The target is a gamma-glutamylcyclotransferase family protein from Bacillales, or possibly a single domain of it.

Target sequence: MGVMVMEKRHHVFVYGTLRKDDRNHKLLKDAVCIASHCFTEGRLFDSHQGYPFLVQSTDSRVVGELYIVDDAQLSDLDGLEDYNGVGKDNLYNRVEQVIHTGTGDFLAFVYVLPESKNFKNMKLIESGDWFLYQKNQKTSLG

Starting binder, 64 residues: MKEAEYNALRIQNKYYTGEIKTAEEVVAAVERIKEENKDDPKVAEYLEKLLASFTAYVKKYEEQ

Predicted starting complex, target first:
Amino acid sequence: MGVMVMEKRHHVFVYGTLRKDDRNHKLLKDAVCIASHCFTEGRLFDSHQGYPFLVQSTDSRVVGELYIVDDAQLSDLDGLEDYNGVGKDNLYNRVEQVIHTGTGDFLAFVYVLPESKNFKNMKLIESGDWFLYQKNQKTSLG
Amino acid sequence: MKEAEYNALRIQNKYYTGEIKTAEEVVAAVERIKEENKDDPKVAEYLEKLLASFTAYVKKYEEQ
């Protein structure tokens, strides 16, 4: 009974399978959504494995959603993204970036392709929007 | 984005982690950064917009 309801402690920007209505969104089911349509700087790539990578860049932007999570939720997100800490061989690195929303800017965690990894076999998503990209692929094929 | 603008955003974050206890402390700290950078009009303008959005954001959530 000693657990108090705490204010949300971390802002996290999500742009792929954690977005609303995608397969991993359940990890954010109880998180507070601050902005359902916002963006951060970066280039978005299709891994061809059912999920995207954000590559840090100042030339383009990636569309996503902004959530407030507690420490336990952040730990669950790190587990999904295979982030084990600074200097580790991670699938994604967790970095801080500015998120631009309709109500203002926030500094938030973003999961990005580590700089040590290449993306030569990944397809650039020119819109920067994983949901729109998936929708357009279905339209093109069918 | 310049270091001053990142520092202001970090101060905003400290409010949500509890390191800074009141919105008034955040405003005062960002105002000091704005004064220190008054010779750069783009930085000053960004910080003024940040103060406005922070105040509005806090009011929205404190009224819950």
């Amino acid at each position: 009974m000693g657990v108090m309801v705490m204010e949300k402690r971390h802002h996290v920007f999500v742009y792929g399978t954690l977005r609303k209505d995608d397969r991993n969104h359940k990890l954010l089911k109880d998180a507070v959504c601050i902005a359902s349509h916002c963006f951060t700087e970066g280039r978005l790539f299709d891994s061809h494995q059912g999920y995207p990578f954000l590559v840090q860049s100042t030339d383009s932007r990636v569309v996503g959603e902004l959530y407030i999570v507690d420490d336990a939720q952040l730990s669950d997100l790190d587990g999904l993204e295979d982030y084990n800490g600074v200097g580790k061989d991670n699938l994604y690195n967790r970095v801080e970036q500015v998120i631009h929303t309709g109500t203002g800017d926030f500094l938030a965690f973003v999961y990005v392709l580590p700089e040590s990894k290449n993306f030569k076999n990944m397809k650039l998503i020119e819109s920067g929007d994983w949901f729109l990209y998936q929708k357009n692929q279905k339209t093109s094929l069918g | 984005m310049k270091e001053a603008e990142y520092n202001a955003l970090r101060i905003q974050n400290k409010y949500y982690t509890g390191e800074i206890k009141t919105a008034e402390e955040v405003v005062a700290a960002v105002e000091r950064i704005k004064e220190e950078n008054k010779d750069d009009p783009k930085v000053a303008e960004y910080l003024e917009k940040l103060l406005a959005s922070f105040t509005a954001y806090v009011k929205k959530y404190e009224e819950q």

The site consists mostly of strands, which carry target His11, Ile34, Val98 and the stretch from Gly104 to Leu107, with loop residues such as Arg9 and Thr103 alongside. The binder meets it mainly with helices 1 and 3. At the start, binder Met1, Tyr6 and Leu9 pack on target Val98, Asn13 hydrogen bonds to the backbone of target Leu107, and Tyr16 rests on target His11. From helix 3, Tyr46 hydrogen bonds to target Asp105, and Tyr57 lies against target Ile34 and Phe106.

Every structure and outcome here is computed, and none has been confirmed by experiment. Mutations are always in the binder, and each design is made from and compared with the template, meaning the best design so far.

Design 1. What is your best estimate: does Ser53Ala strengthen, weaken or preserve binding?

Result: It strengthens binding, by this prediction. Position 53, in helix 3, only grazes target Thr103 and Gly104 as either serine or alanine. Farther along the helix, binder Tyr61 gains packing on target Val32, and Glu62 forms a salt bridge with target Arg9. Alanine favors helices and may help this one settle into place. The design becomes the template.

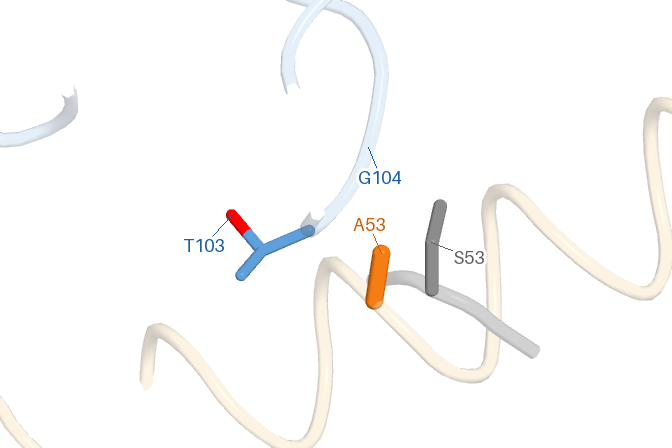
Ser53Ala beside target Thr103 and Gly104, with the old side chain in gray, the new one in orange and target residues in blue. Dashes in these pictures mark polar contacts in a single prediction; the discussion ignores those that don't recur across predictions.

Design 2. How would you rate Glu3Lys/Arg10Glu/Leu50His/Ala52Pro as a change to binding?

Result: Very harmful, the prediction suggests. No reliable pose emerges. In the template, binder Arg10 in helix 1 brushes target Leu107, Leu50 in helix 3 brushes target Asp105, and Glu3 and Ala52 have no steady contact. Proline could disrupt helix 3, and the charge reversals could also matter, but their effects cannot be separated. The template stays.

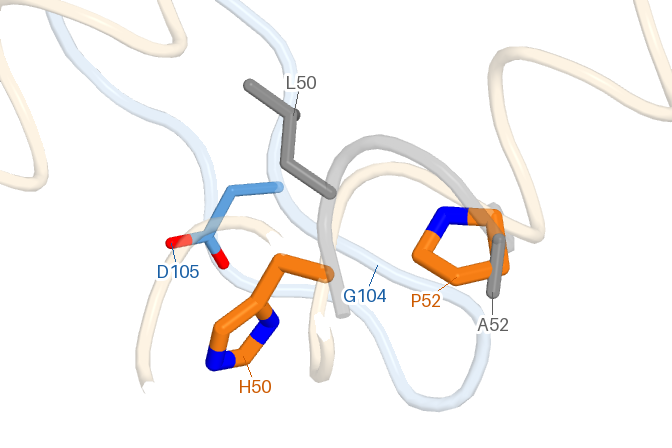
Leu50His and Ala52Pro laid onto the template's pose, near target Gly104 and Asp105.

Design 3. Is it true that Ala29Glu would impair recognition of the target?

Result: True; predicted recognition is severely impaired. Binder Ala29 sits in helix 2 with no steady hold on the target, so the contacts do not explain why the model can no longer place the binder with confidence. The mutation is set aside.

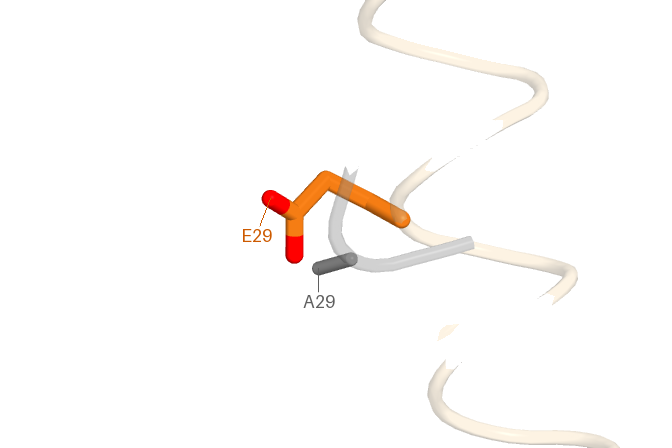
Ala29Glu, with no target residue close enough to draw.

Design 4. Would Met1Ala hurt the binder's grip on the target?

Result: Yes, it is expected to weaken binding. Binder Met1, in the loop before helix 1, packs on target Val98, whereas alanine makes no lasting contact. A methyl group is probably too short to reach this hydrophobic surface. Met1 stays.

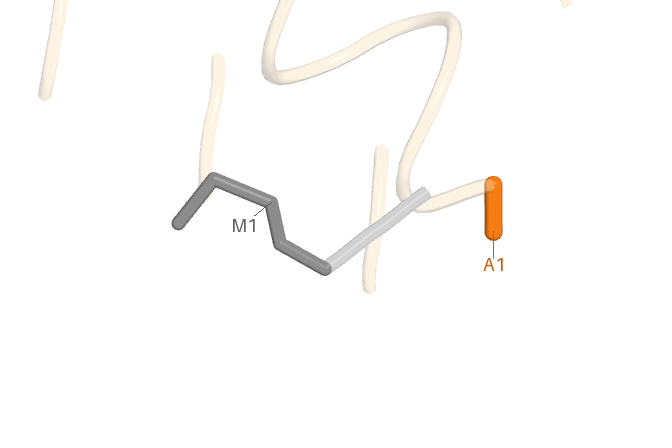
Met1Ala, with the old binder laid onto the new pose and no target residue near enough to draw.

Design 5. Would you estimate that Tyr16Glu/Leu50Arg strengthens, weakens or preserves binding?

Result: It weakens binding greatly, by this prediction. The complex has no dependable pose. In the template, binder Tyr16 in helix 1 packs on target His11 and makes a backbone-to-backbone hydrogen bond with target Arg9, while Leu50 lightly touches target Asp105. Both mutations put charge in place of a largely nonpolar side chain, and either could be responsible. Neither is kept.

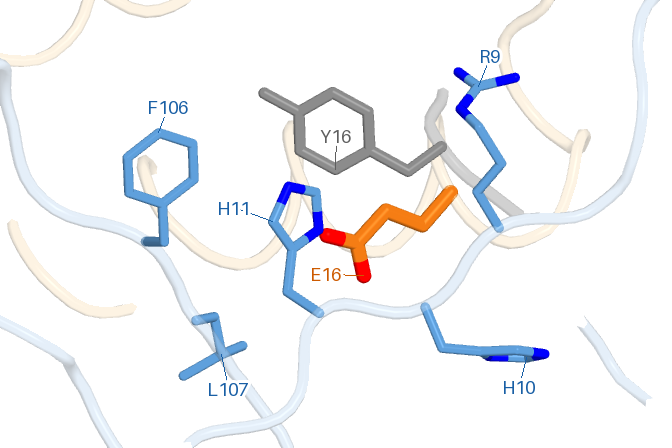
Tyr16Glu laid onto the template's pose, with target Arg9, His10, His11, Phe106 and Leu107.

Design 6. How would you rate Asn7Asp/Ala29Glu?

Result: Beneficial, according to the model. Neither binder position 7, in helix 1, nor position 29 touches the target steadily before or after, yet the pose shifts. Binder Arg10 gains a salt bridge with target Glu96 and packs on target Leu107, and Gln12 hydrogen bonds to the backbone of target Asp105. Packing is lost between binder Tyr16 and target His11, Tyr57 and target Phe106, and Tyr61 and target Val32.

Since Ala29Glu alone fares badly, Asp7 makes the difference in this background, presumably indirectly. Both mutations enter the template.

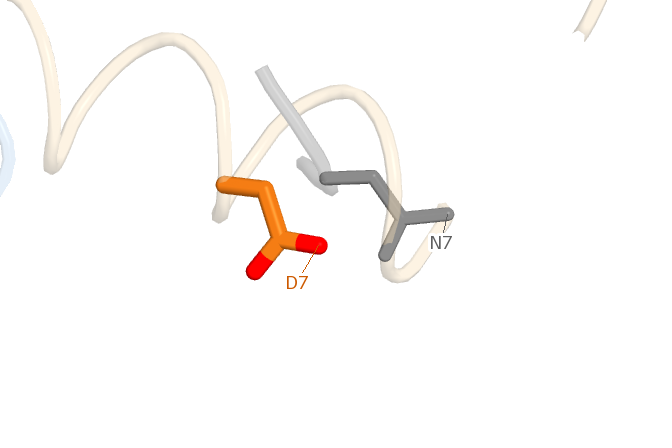
Asn7Asp, with no target residue within drawing range.

Design 7. True or false: would Tyr16Met impair recognition?

Result: True; the model expects poorer recognition. In the shifted pose, binder Tyr16 packs on target Phe106. Methionine touches both Phe106 and His11, but binder Leu9 loses its packing on target Leu107 and Gln12 loses its bond to the Asp105 backbone. A flexible chain may brace helix 1 less well than a rigid ring. Tyr16 stays.

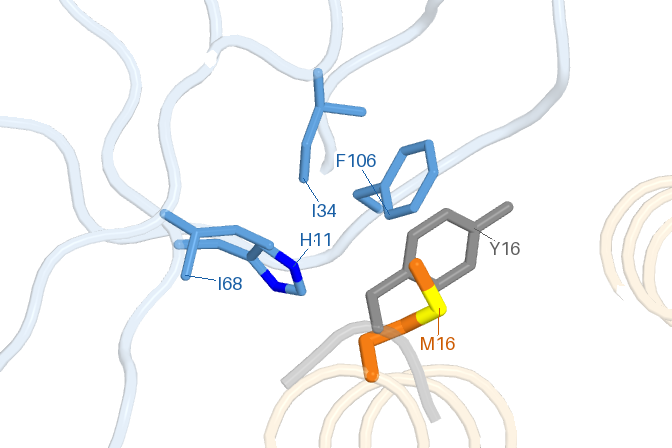
Tyr16Met among target His11, Ile34, Ile68 and Phe106.

Design 8. Would Ala53Ser hurt the binder's grip?

Result: Yes, predicted binding is much weaker. Restoring the original serine leaves the same faint contact with target Thr103 and Gly104, so the contacts do not account for the size of the loss. The direction agrees with design 1, and a hydroxyl with no partner on the target may be a cost in these poses. The template keeps Ala53.

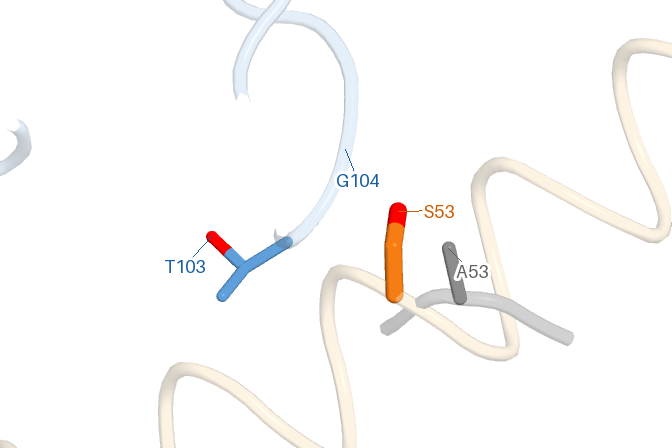
Ala53Ser next to target Thr103 and Gly104.

Design 9. By your estimate, does Arg10Leu/Asn13Val/Tyr46Arg/Ala53Gly strengthen, weaken or preserve binding?

Result: It sharply weakens predicted binding. No trustworthy pose remains. The mutations remove the side chains behind binder Arg10's salt bridge with target Glu96, Asn13's hydrogen bond to the target Leu107 backbone and packing on His11, and Tyr46's hydrogen bond to target Asp105. Glycine may also loosen helix 3. The blame cannot be divided from this design, and the template is unchanged.

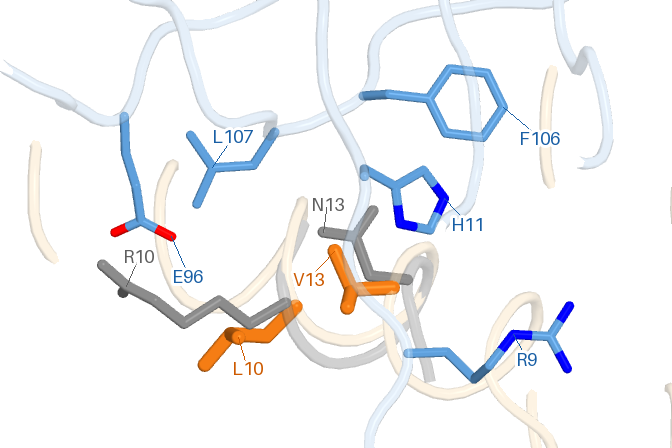
Asn13Val and Arg10Leu laid onto the template's pose, with target Arg9, His11, Glu96, Phe106 and Leu107.

Design 10. How would you rate Arg10Leu on its own?

Result: Very harmful, as modelled. This mutation alone is enough to leave the pose uncertain. Leucine might still pack on target Leu107 as binder Arg10 does, but it cannot pair with target Glu96. That suggests a long, positively charged side chain suits this spot better than a purely hydrophobic one. Arg10 stays.

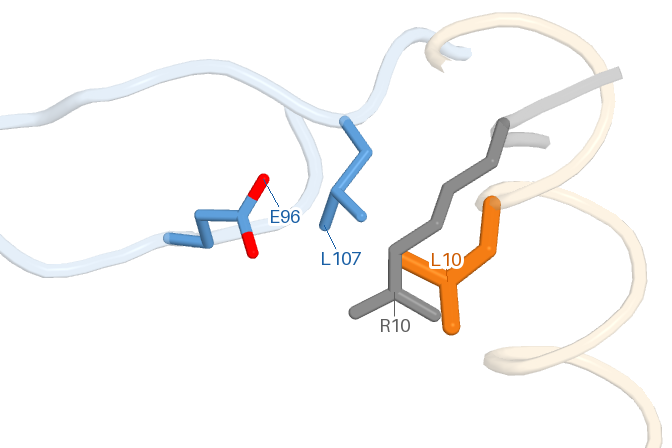
Arg10Leu with target Glu96 and Leu107.

Design 11. Is it true that Arg10Lys/Gln12Phe/Ala53Ser/Thr55Ile would impair recognition?

Result: Not true; predicted recognition improves. Binder Lys10 keeps the positive charge but only skims target Leu107, without the Glu96 salt bridge. Phe12 gives up glutamine's bond to the target Asp105 backbone, and neither it nor Ile55, in helix 3, has a steady contact. Ser53 now hydrogen bonds to the backbone of target Thr103.

The pose shifts too. Binder Tyr16 leaves target Phe106, packs on target Arg9 and His11, and regains its backbone bond with Arg9. Binder Asn13 no longer packs on His11, nor Thr17 on Arg9.

No single mutation can take the credit. Still, the Glu96 salt bridge appears dispensable here, and serine may be acceptable at position 53 once its hydroxyl has a partner. All four mutations pass into the template.

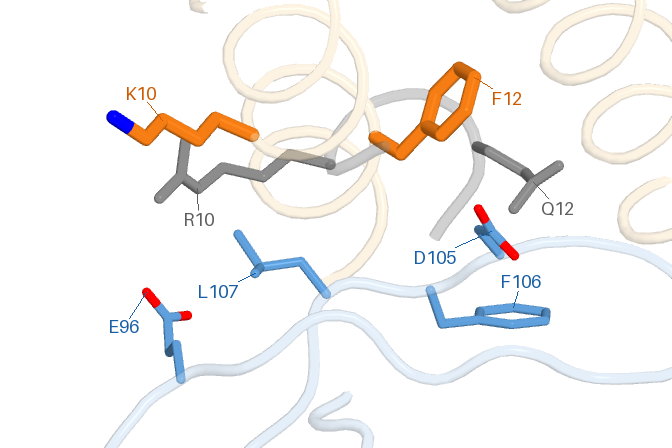
Arg10Lys and Gln12Phe with target Glu96, Asp105, Phe106 and Leu107.

Design 12. Would Lys10Ile/Tyr57Gly hurt the binder's grip?

Result: Yes, binding is expected to weaken drastically. The model finds no convincing pose. Binder Tyr57 in the template hydrogen bonds to target His11 and packs on His11, Ile68 and Phe106, none of which glycine has a side chain to do. Isoleucine also removes the charge at position 10, near target Leu107, as leucine does in design 10. Either loss might suffice, and neither mutation is kept.

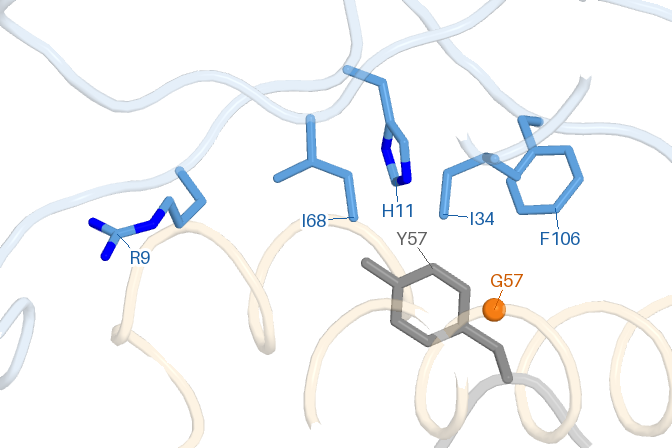
Tyr57Gly with target Arg9, His11, Ile34, Ile68 and Phe106.

Design 13. What is your estimate for Glu62Trp: stronger, weaker or unchanged binding?

Result: Far weaker, by this prediction. Binder Glu62, near the end of helix 3, packs against target Arg9 and forms a salt bridge with it. Tryptophan instead packs on target His37, with the binder in a different pose. The charge pair probably helps fix the binder's orientation. Glu62 stays.

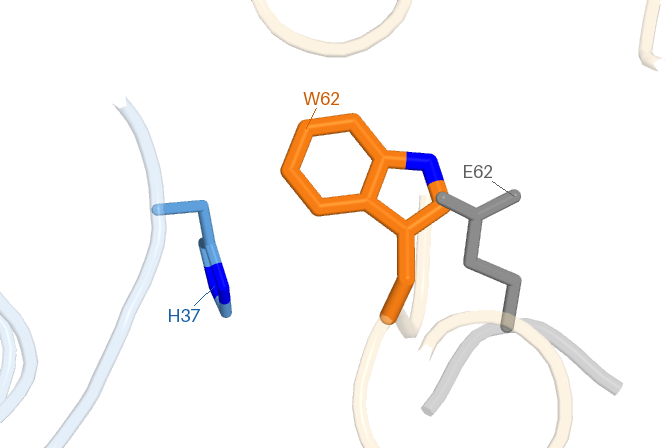
Glu62Trp beside target His37, with the old binder laid onto the new pose.

Design 14. How would you rate Tyr16Gln?

Result: Very harmful, in the model's estimate. Glutamine still touches target His11 but loses tyrosine's packing and backbone hydrogen bond with target Arg9. New packing of binder Phe12 on target Phe106 does not compensate. Together with the methionine variant, this suggests that a broad aromatic ring seats this part of helix 1 best. Tyr16 is retained.

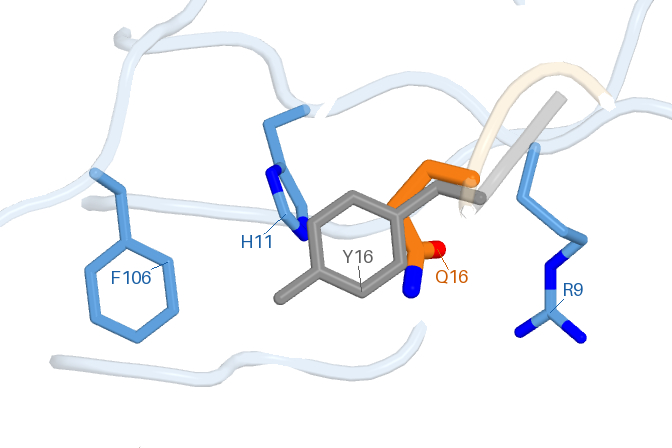
Tyr16Gln with target Arg9, His11 and Phe106.

Design 15. True or false: would Tyr61Met impair recognition?

Result: True; predicted recognition suffers badly. Binder Tyr61, in helix 3, covers target Val32 and Ile34, whereas methionine packs on target Ile68. Target Arg9 also loses its packing with binder Tyr16 and its salt bridge with Glu62. The ring likely holds this end of the helix in position, which hydrophobicity alone does not achieve. Tyr61 stays.

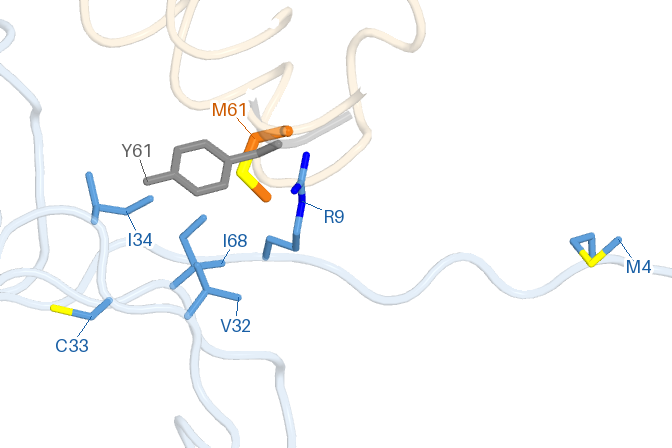
Tyr61Met among target Met4, Arg9, Val32, Cys33, Ile34 and Ile68.

Design 16. Would Thr17Pro hurt the binder's grip?

Result: Yes, the model predicts much weaker binding. It yields no credible pose, although binder Thr17 only brushes target Lys8, Arg9 and His10. Proline lacks the backbone amide hydrogen used in a helix, so it may distort helix 1 right beside Tyr16. The template stays.

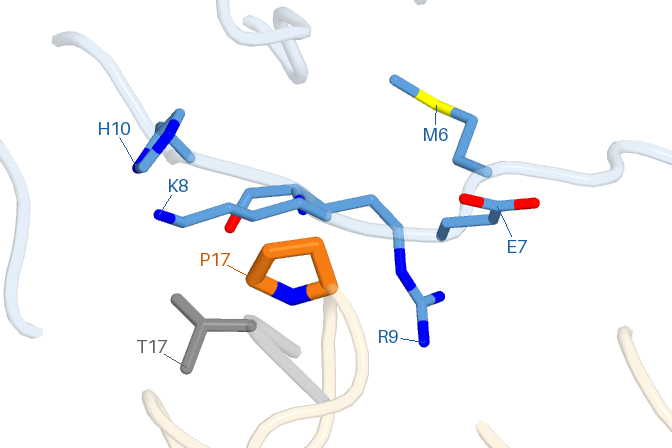
Thr17Pro laid onto the template's pose, beside target Met6, Glu7, Lys8, Arg9 and His10.

The best design overall is design 11, which differs from the start by Asn7Asp/Arg10Lys/Gln12Phe/Ala29Glu/Thr55Ile, with position 53 back to serine. Its predicted binding is far better than the starting binder's, and its interface is modelled with confidence.

Final sequence: MKEAEYDALKIFNKYYTGEIKTAEEVVAEVERIKEENKDDPKVAEYLEKLLASFIAYVKKYEEQ

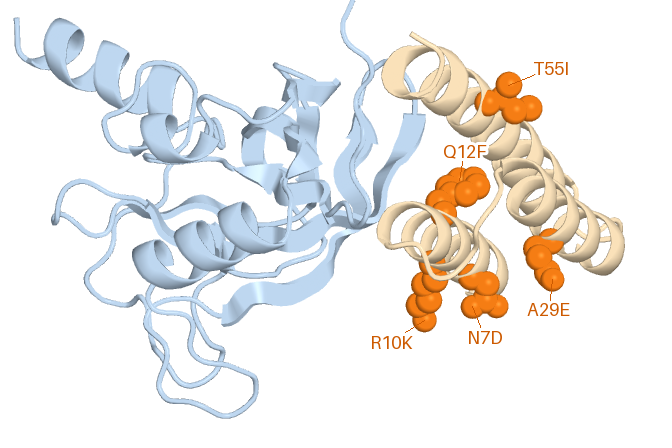
The whole final complex, with the target in pale blue, the binder in pale orange and side chains that differ from the start as orange spheres.

For this target, the predictions favor aromatic rings laid across the strands: binder Tyr16 on target Arg9 and His11, Tyr61 on target Val32 and Ile34, and Tyr57 on target His11, Ile68 and Phe106, though Tyr57 is never changed alone. They also favor an acidic residue at binder position 62 to pair with target Arg9, a long hydrophobic side chain at position 1 to join Tyr6 and Leu9 on target Val98, and arginine or lysine at position 10.

Hydrogen bonds complete the modelled interface, from binder Asn13 to the target Leu107 backbone, Tyr46 to target Asp105, and Ser53 to the target Thr103 backbone. The separate value of Asn13 and Tyr46 is untested, and position 53 prefers alanine in the poses where serine lacks that bond.

The predictions argue against replacing the rings at 16 and 61 with flexible chains, putting a hydrophobic residue at 10 or 62, and introducing proline into the binding helices. Positions away from the interface, such as 7 and 29, can also swing the prediction, so they are best judged in combination.